Engineer: Which surface does this minibinder cover on its target, a nucleotidyltransferase from Burkholderiales?

The target sequence is: MRPSEALFRYRSQIREIALRHRVSSVRVFGSALHGDDTADSDLDLLEEPTAQTTLMDIGAIRFELKQLLGMEVDVLTPNSLPAAFWDQVARGDGRMSRAHPLRV

The starting binder is: PLSEIEYFYLAEFLERRVKKLKAYMSKEEIEDFYRDYFAENGKLYYKKISKERVKELVKEVYEKNQ

This is the structural model for those sequences.
Amino acid sequence: MRPSEALFRYRSQIREIALRHRVSSVRVFGSALHGDDTADSDLDLLEEPTAQTTLMDIGAIRFELKQLLGMEVDVLTPNSLPAAFWDQVARGDGRMSRAHPLRV
Amino acid sequence: PLSEIEYFYLAEFLERRVKKLKAYMSKEEIEDFYRDYFAENGKLYYKKISKERVKELVKEVYEKNQ
């Protein structure tokens, strides 16, 4: 199953699991968003942390989603990756509005 | 000191991020970024993590994922 198919089929469950922890939103980005993913692709999620969010929340979300979906899931936060990374994400398809992470 | 579960999640946190950053940054640049990140965000673990410990973990993760 590709991450894009998992997102389509399990959207509400993905949102429920993510928001069960101390984050304020969950978004998808990367190959699943663009539809150029394969069965070996990771599901890339961007979580907006709160002032109370800890690494335990991030780890729990990742673990629970991996158990649900049977695939590797990247649970990322905006400040835990440098600007150079986010610039590369925006540059990847040349369509910035469609490259922006979408709320789940 | 970090508990076993805290260390496990720290290692996973770094592994997922290093895997993405290797294409854009050297090992030393990644080490410097996370050294500074944890210095500013130590509350994410309820404990302060030493700069030396962060550097060791990033090195281990980088080498594991070659």

Analyst: It covers a nonpolar helical patch around the target's Leu55 and Met56, a charged stretch with Arg62, Glu72 and Asp74, and the region from Val75 to Phe85. None of these binders has been made or tested, so every structure and outcome is a prediction. Each trial is compared with the template, the best design so far.

Engineer: Would swapping the template for the F13Y variant improve our hit?

Analyst: No, it is a predicted setback. Phe13, in the binder's first helix, lies against target Leu55 and Ser80. Tyrosine keeps only Leu55, and binder Arg17 loses its hydrogen bonds to the target's Val75 backbone and Ser80. The added hydroxyl may disturb that arrangement.

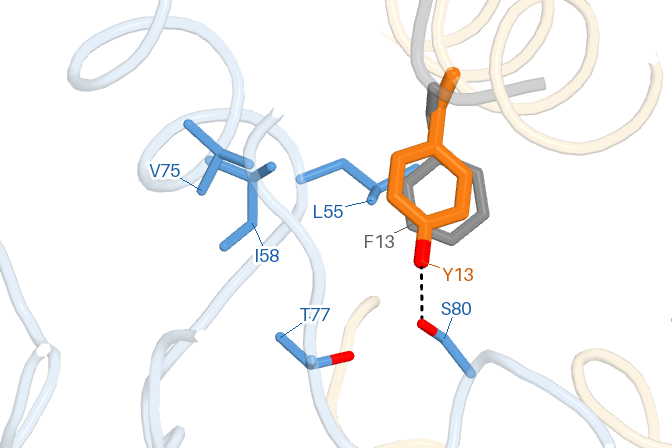
F13Y near target Leu55 and Ser80, with the old side chain gray, the new one orange and target residues blue. Each close-up shows one of several predicted models, with close polar atoms joined by dashes; the text goes by what most predictions agree on, which may be fewer bonds.

Engineer: Is the variant with E6R and E12Y worse at binding?

Analyst: Yes, it is predicted to be worse. Binder position 6 gives up a faint touch on target Met56. Tyr12 hydrogen-bonds to target Arg62, Glu72 and Val73, but Glu12's salt bridge to Arg62 is gone, as is binder Arg16's to Glu72. Losing those charge pairs may matter, though neither substitution is isolated.

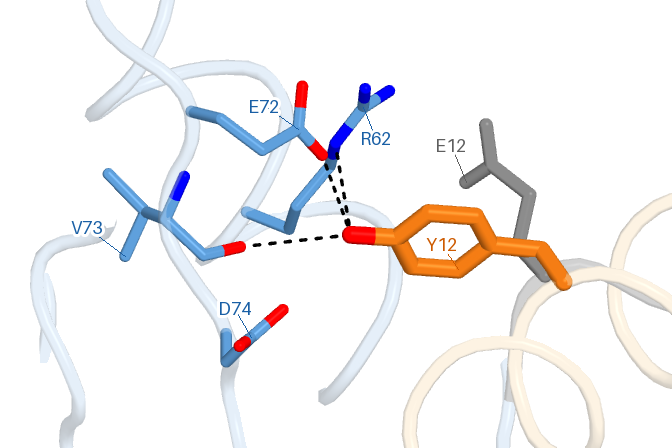
E12Y beside target Arg62, Glu72, Val73 and Asp74.

Engineer: How does K43E stack up against the template?

Analyst: Roughly level in the predictions. In a binder loop, Lys43 grazes target Ala51 and Thr54, while glutamate grazes Leu55. Such loose contact may explain why reversing the charge matters little.

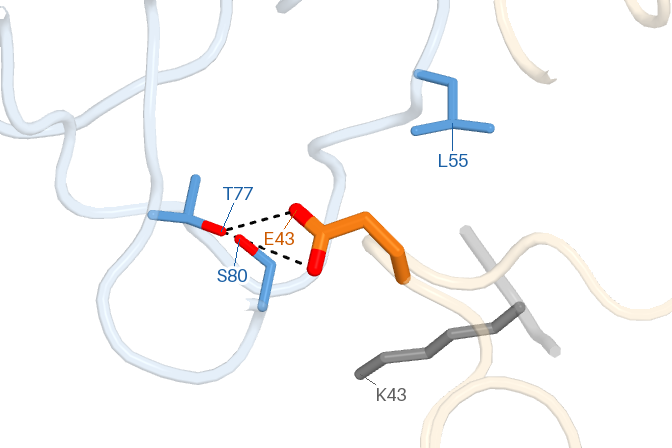
K43E with target Leu55, Thr77 and Ser80, the old binder overlaid on the new pose.

Engineer: Will K43N let the binder engage more strongly?

Analyst: Yes, more strongly, as modelled. Asn43 settles against target Ala51, which lysine only brushes. A short, neutral side chain may fit this edge better than either charged one. K43N joins the template.

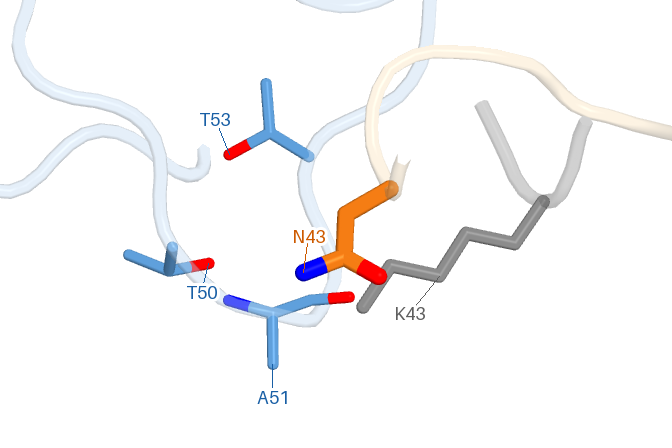
K43N near target Thr50, Ala51 and Thr53, the old binder overlaid on the new pose.

Engineer: True or false: F13Y together with F33D would favor binding.

Analyst: False; the pair is predicted to disfavor it heavily. Phe33, in the binder's second helix, covers target Ser80, Leu81 and Pro82, whereas aspartate scarcely reaches Pro82. Tyr13 moves off Leu55 toward Ile58 and Leu76 and hydrogen-bonds to Ser80, while binder Arg17 loses its original hydrogen bonds. Removing the aromatic cover probably compounds the tyrosine's cost, but F33D is not seen alone.

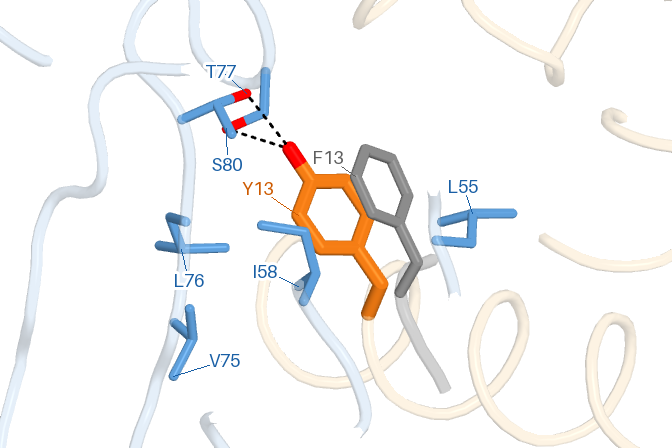
F13Y among target Leu55, Ile58, Leu76 and Ser80.

Engineer: With F13L, does the binder become less sticky?

Analyst: Yes, less sticky, by prediction. Leu13 meets target Ile58 instead of Leu55 and Ser80, and binder Phe38 also loses Leu55. Leucine is nonpolar but seemingly cannot span the site as the flat ring does.

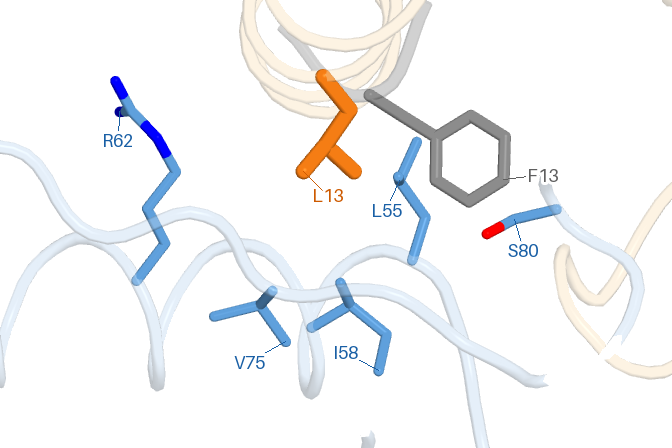
F13L near target Leu55, Ile58 and Ser80.

Engineer: Would moving to F13W improve our hit?

Analyst: No, the predicted setback is large. Trp13 still contacts target Leu55 and Ser80, but binder Arg17 loses its hydrogen bond to Ser80 and takes over Arg16's salt bridge to target Asp74. The bulkier ring may displace its neighbors, suggesting a site closely matched to phenylalanine.

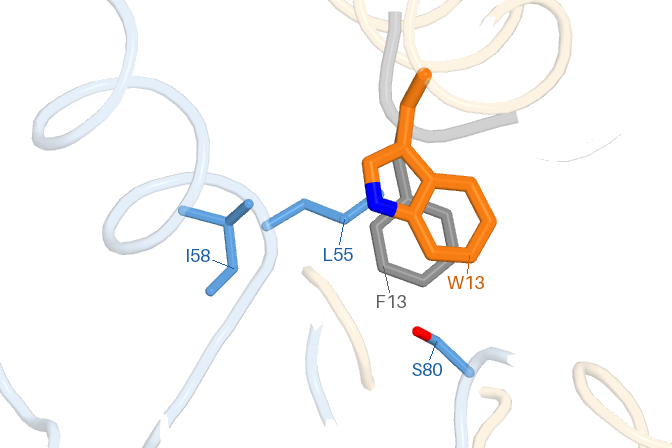
F13W near target Leu55, Ile58 and Ser80.

Engineer: Is the I5L variant worse at binding?

Analyst: No, the two are predicted to be comparable. Early in the binder's first helix, Ile5 has no lasting target contact in this template. Leucine reaches target Met56, but that peripheral touch apparently adds little, so Ile5 stays.

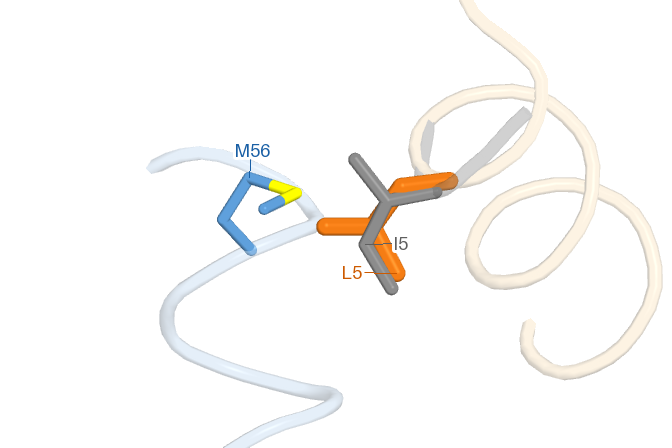
I5L beside target Met56.

Engineer: How does E12D compare with the template?

Analyst: It comes out ahead in the predictions. Like glutamate, binder Asp12 forms a salt bridge with target Arg62 and touches Phe63, though it rests less against Arg62. The contacts show no clear gain; perhaps a shorter acid gives up less flexibility to make the same pairing. E12D is carried forward.

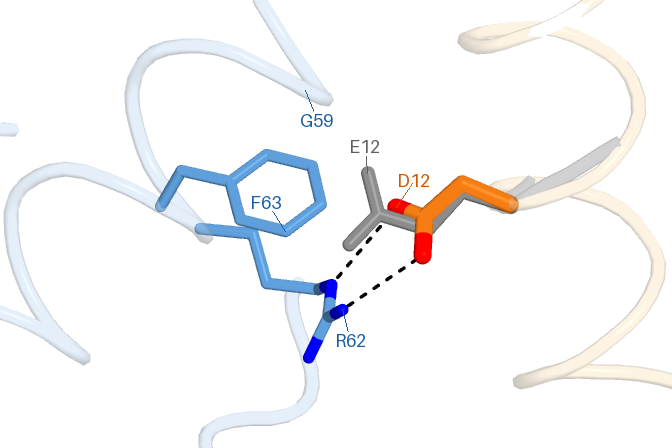
E12D near target Gly59, Arg62 and Phe63.

Engineer: Will F8M with Y9V make the binder engage more strongly?

Analyst: No, about as strongly, as computed. Both of these first-helix aromatics touch target Phe63, and neither replacement does. Val9 also loses target Gly59, but keeps Met56 and picks up Leu55. That nonpolar contact may offset the losses. The template is unchanged.

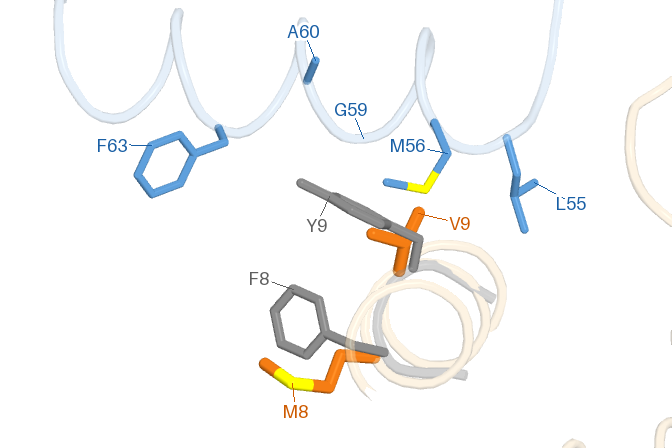
F8M and Y9V along target Leu55, Met56, Gly59 and Phe63.

Engineer: True or false: R17L would favor binding.

Analyst: False; it is expected to disfavor binding. Arg17, in the binder's first helix, lies along target Leu76, Ser80 and Leu81 while hydrogen-bonding to Ser80 and the Val75 backbone. Leucine keeps the packing, but its side chain cannot make those bonds, which probably explains the drop.

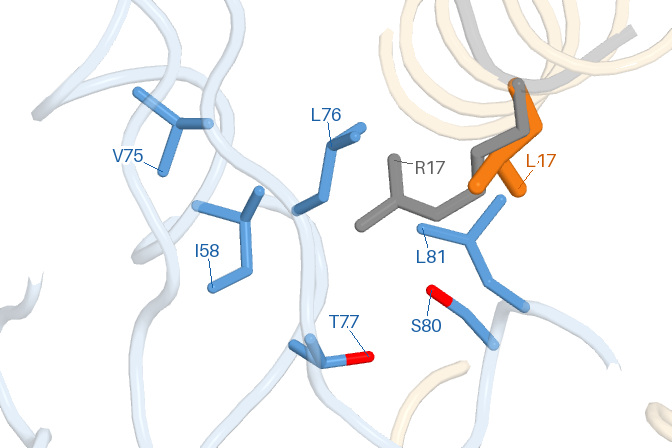
R17L near target Val75, Leu76, Ser80 and Leu81.

Engineer: Does R17I make the binder less sticky?

Analyst: Yes, far less sticky in the model. Ile17 lacks the same hydrogen bonds and retains only target Leu76, letting go of Ser80 and Leu81. Branching close to the backbone may limit its reach. Arginine seems to supply both a long nonpolar stem and a polar tip.

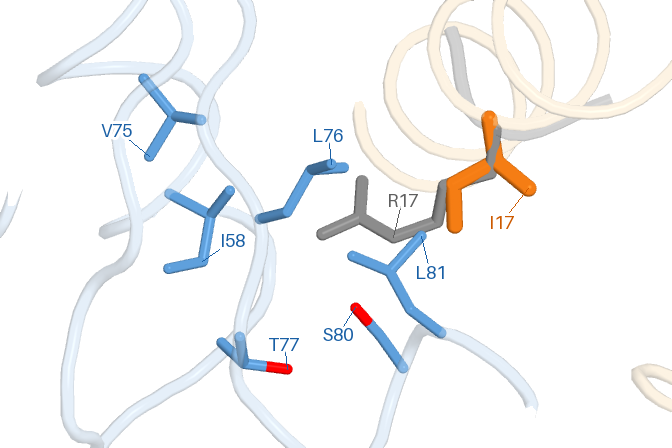
R17I near target Val75, Leu76, Ser80 and Leu81.

Engineer: Would switching to F33W improve our hit?

Analyst: No, it is predicted to be a lateral change. Trp33 covers target Ser80, Leu81 and Pro82 just as phenylalanine does, while a few contacts elsewhere slip, including binder Tyr37's with target Asn79. There appears to be room for a larger ring but no reward, so Phe33 stays.

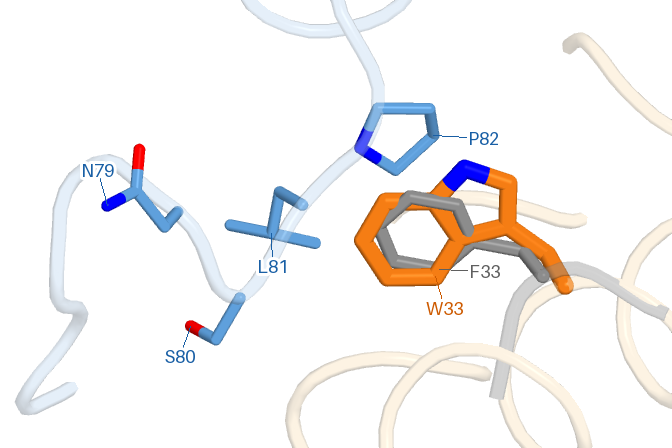
F33W over target Asn79, Ser80, Leu81 and Pro82.

Engineer: Is L10K worse at binding?

Analyst: Yes, far worse by prediction. Binder Leu10 rests on target Leu55, whereas lysine finds no stable partner. Binder Phe8, Tyr9 and Asp12 all lose target Phe63 too, suggesting that a charge at this nonpolar spot shifts the first helix.

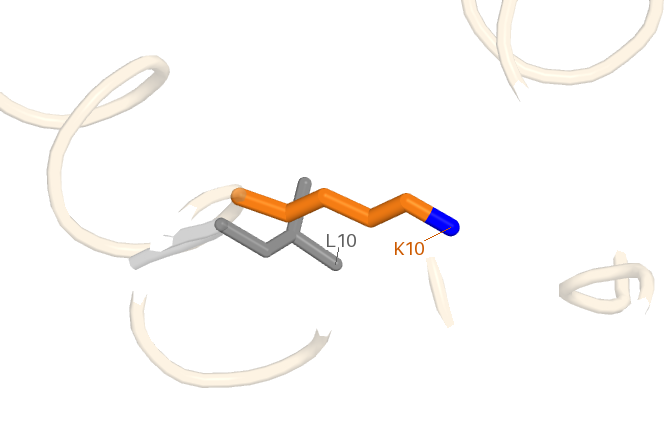
L10K, with the old binder overlaid on the new pose and no target residue close enough to draw.

Engineer: Where does the variant with E15D and K47M stand against the template?

Analyst: Ahead of it on predicted binding. Binder position 15 makes no lasting target contact with either acid. In the binder's loop, Met47 reaches target Leu55, where lysine has no regular partner, and binder Tyr9 gains Leu55 too. More nonpolar cover is a plausible cause, but the substitutions are not separated. Both enter the template.

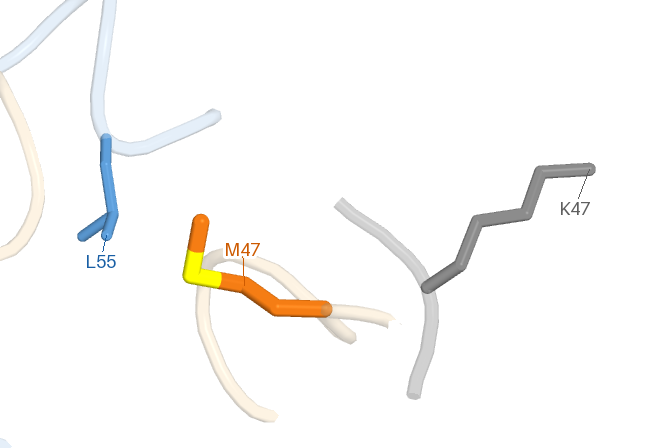
K47M beside target Leu55.

Engineer: Will Y34E let the binder engage more strongly?

Analyst: No, it is predicted to engage much less strongly. Tyr34, in the binder's second helix, hydrogen-bonds to the backbone of target Ser80. With glutamate the binder has no reliable placement, so its contacts cannot be read. Losing the ring and its hydrogen-bond donor may be responsible.

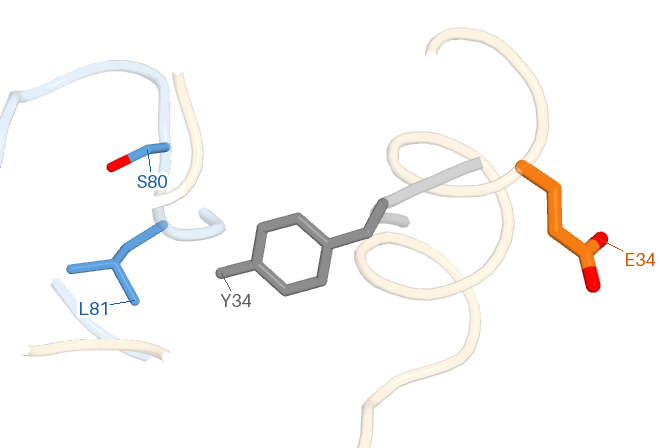
Y34E near target Ser80 and Leu81, the variant overlaid on the earlier design's pose.

Engineer: True or false: Y9L with M47Y would favor binding.

Analyst: False; the predictions disfavor it. Binder Leu9 keeps target Leu55 and Met56 but loses Gly59 and Phe63. Binder Tyr47 lacks methionine's contact with Leu55, and binder Phe38 loses Leu55 as well. Since valine at position 9 is tolerated alongside F8M, thinner cover on Leu55 may matter more, though neither substitution is isolated.

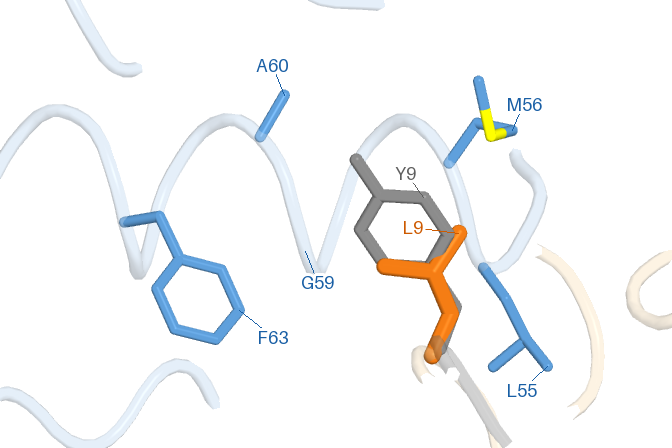
Y9L along target Leu55, Met56, Gly59 and Phe63.

Engineer: Which design is best overall?

Analyst: The one carrying E12D, E15D, K43N and K47M. It is predicted to bind far better than the start, with a confidently modelled interface.

Its sequence is: PLSEIEYFYLADFLDRRVKKLKAYMSKEEIEDFYRDYFAENGNLYYMKISKERVKELVKEVYEKNQ

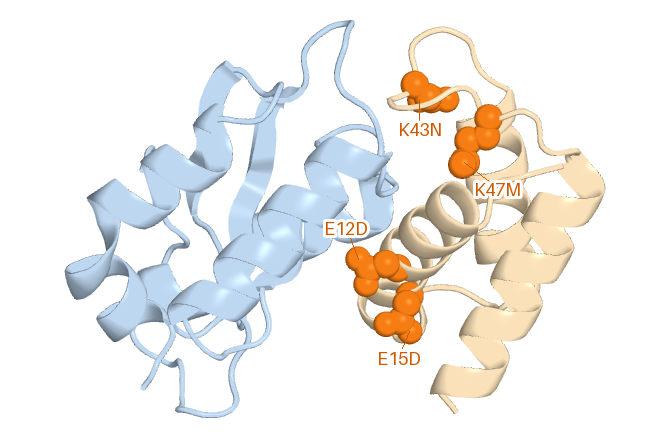
The final complex, with the target pale blue, the binder pale orange and side chains that differ from the start as orange spheres.

Engineer: What does this target want from a binder?

Analyst: The predictions favor nonpolar cover around target Leu55, supplied by binder Leu10, Phe13, Phe38 and Met47, with phenylalanine preferred at 13. Around target Ser80, they favor binder Arg17 and Tyr34 for hydrogen bonds and an aromatic ring at 33. They prefer a short acid at binder position 12 facing target Arg62, and asparagine at 43. Binder Arg16 and Lys20 pair with the acids around target Asp74, and binder Leu21 covers target Leu81, Pro82 and Phe85, though no trial varies those positions. The predictions argue against lysine at binder position 10, glutamate at 34 and probably aspartate at 33, against resizing Phe13, and against purely nonpolar replacements for Arg17.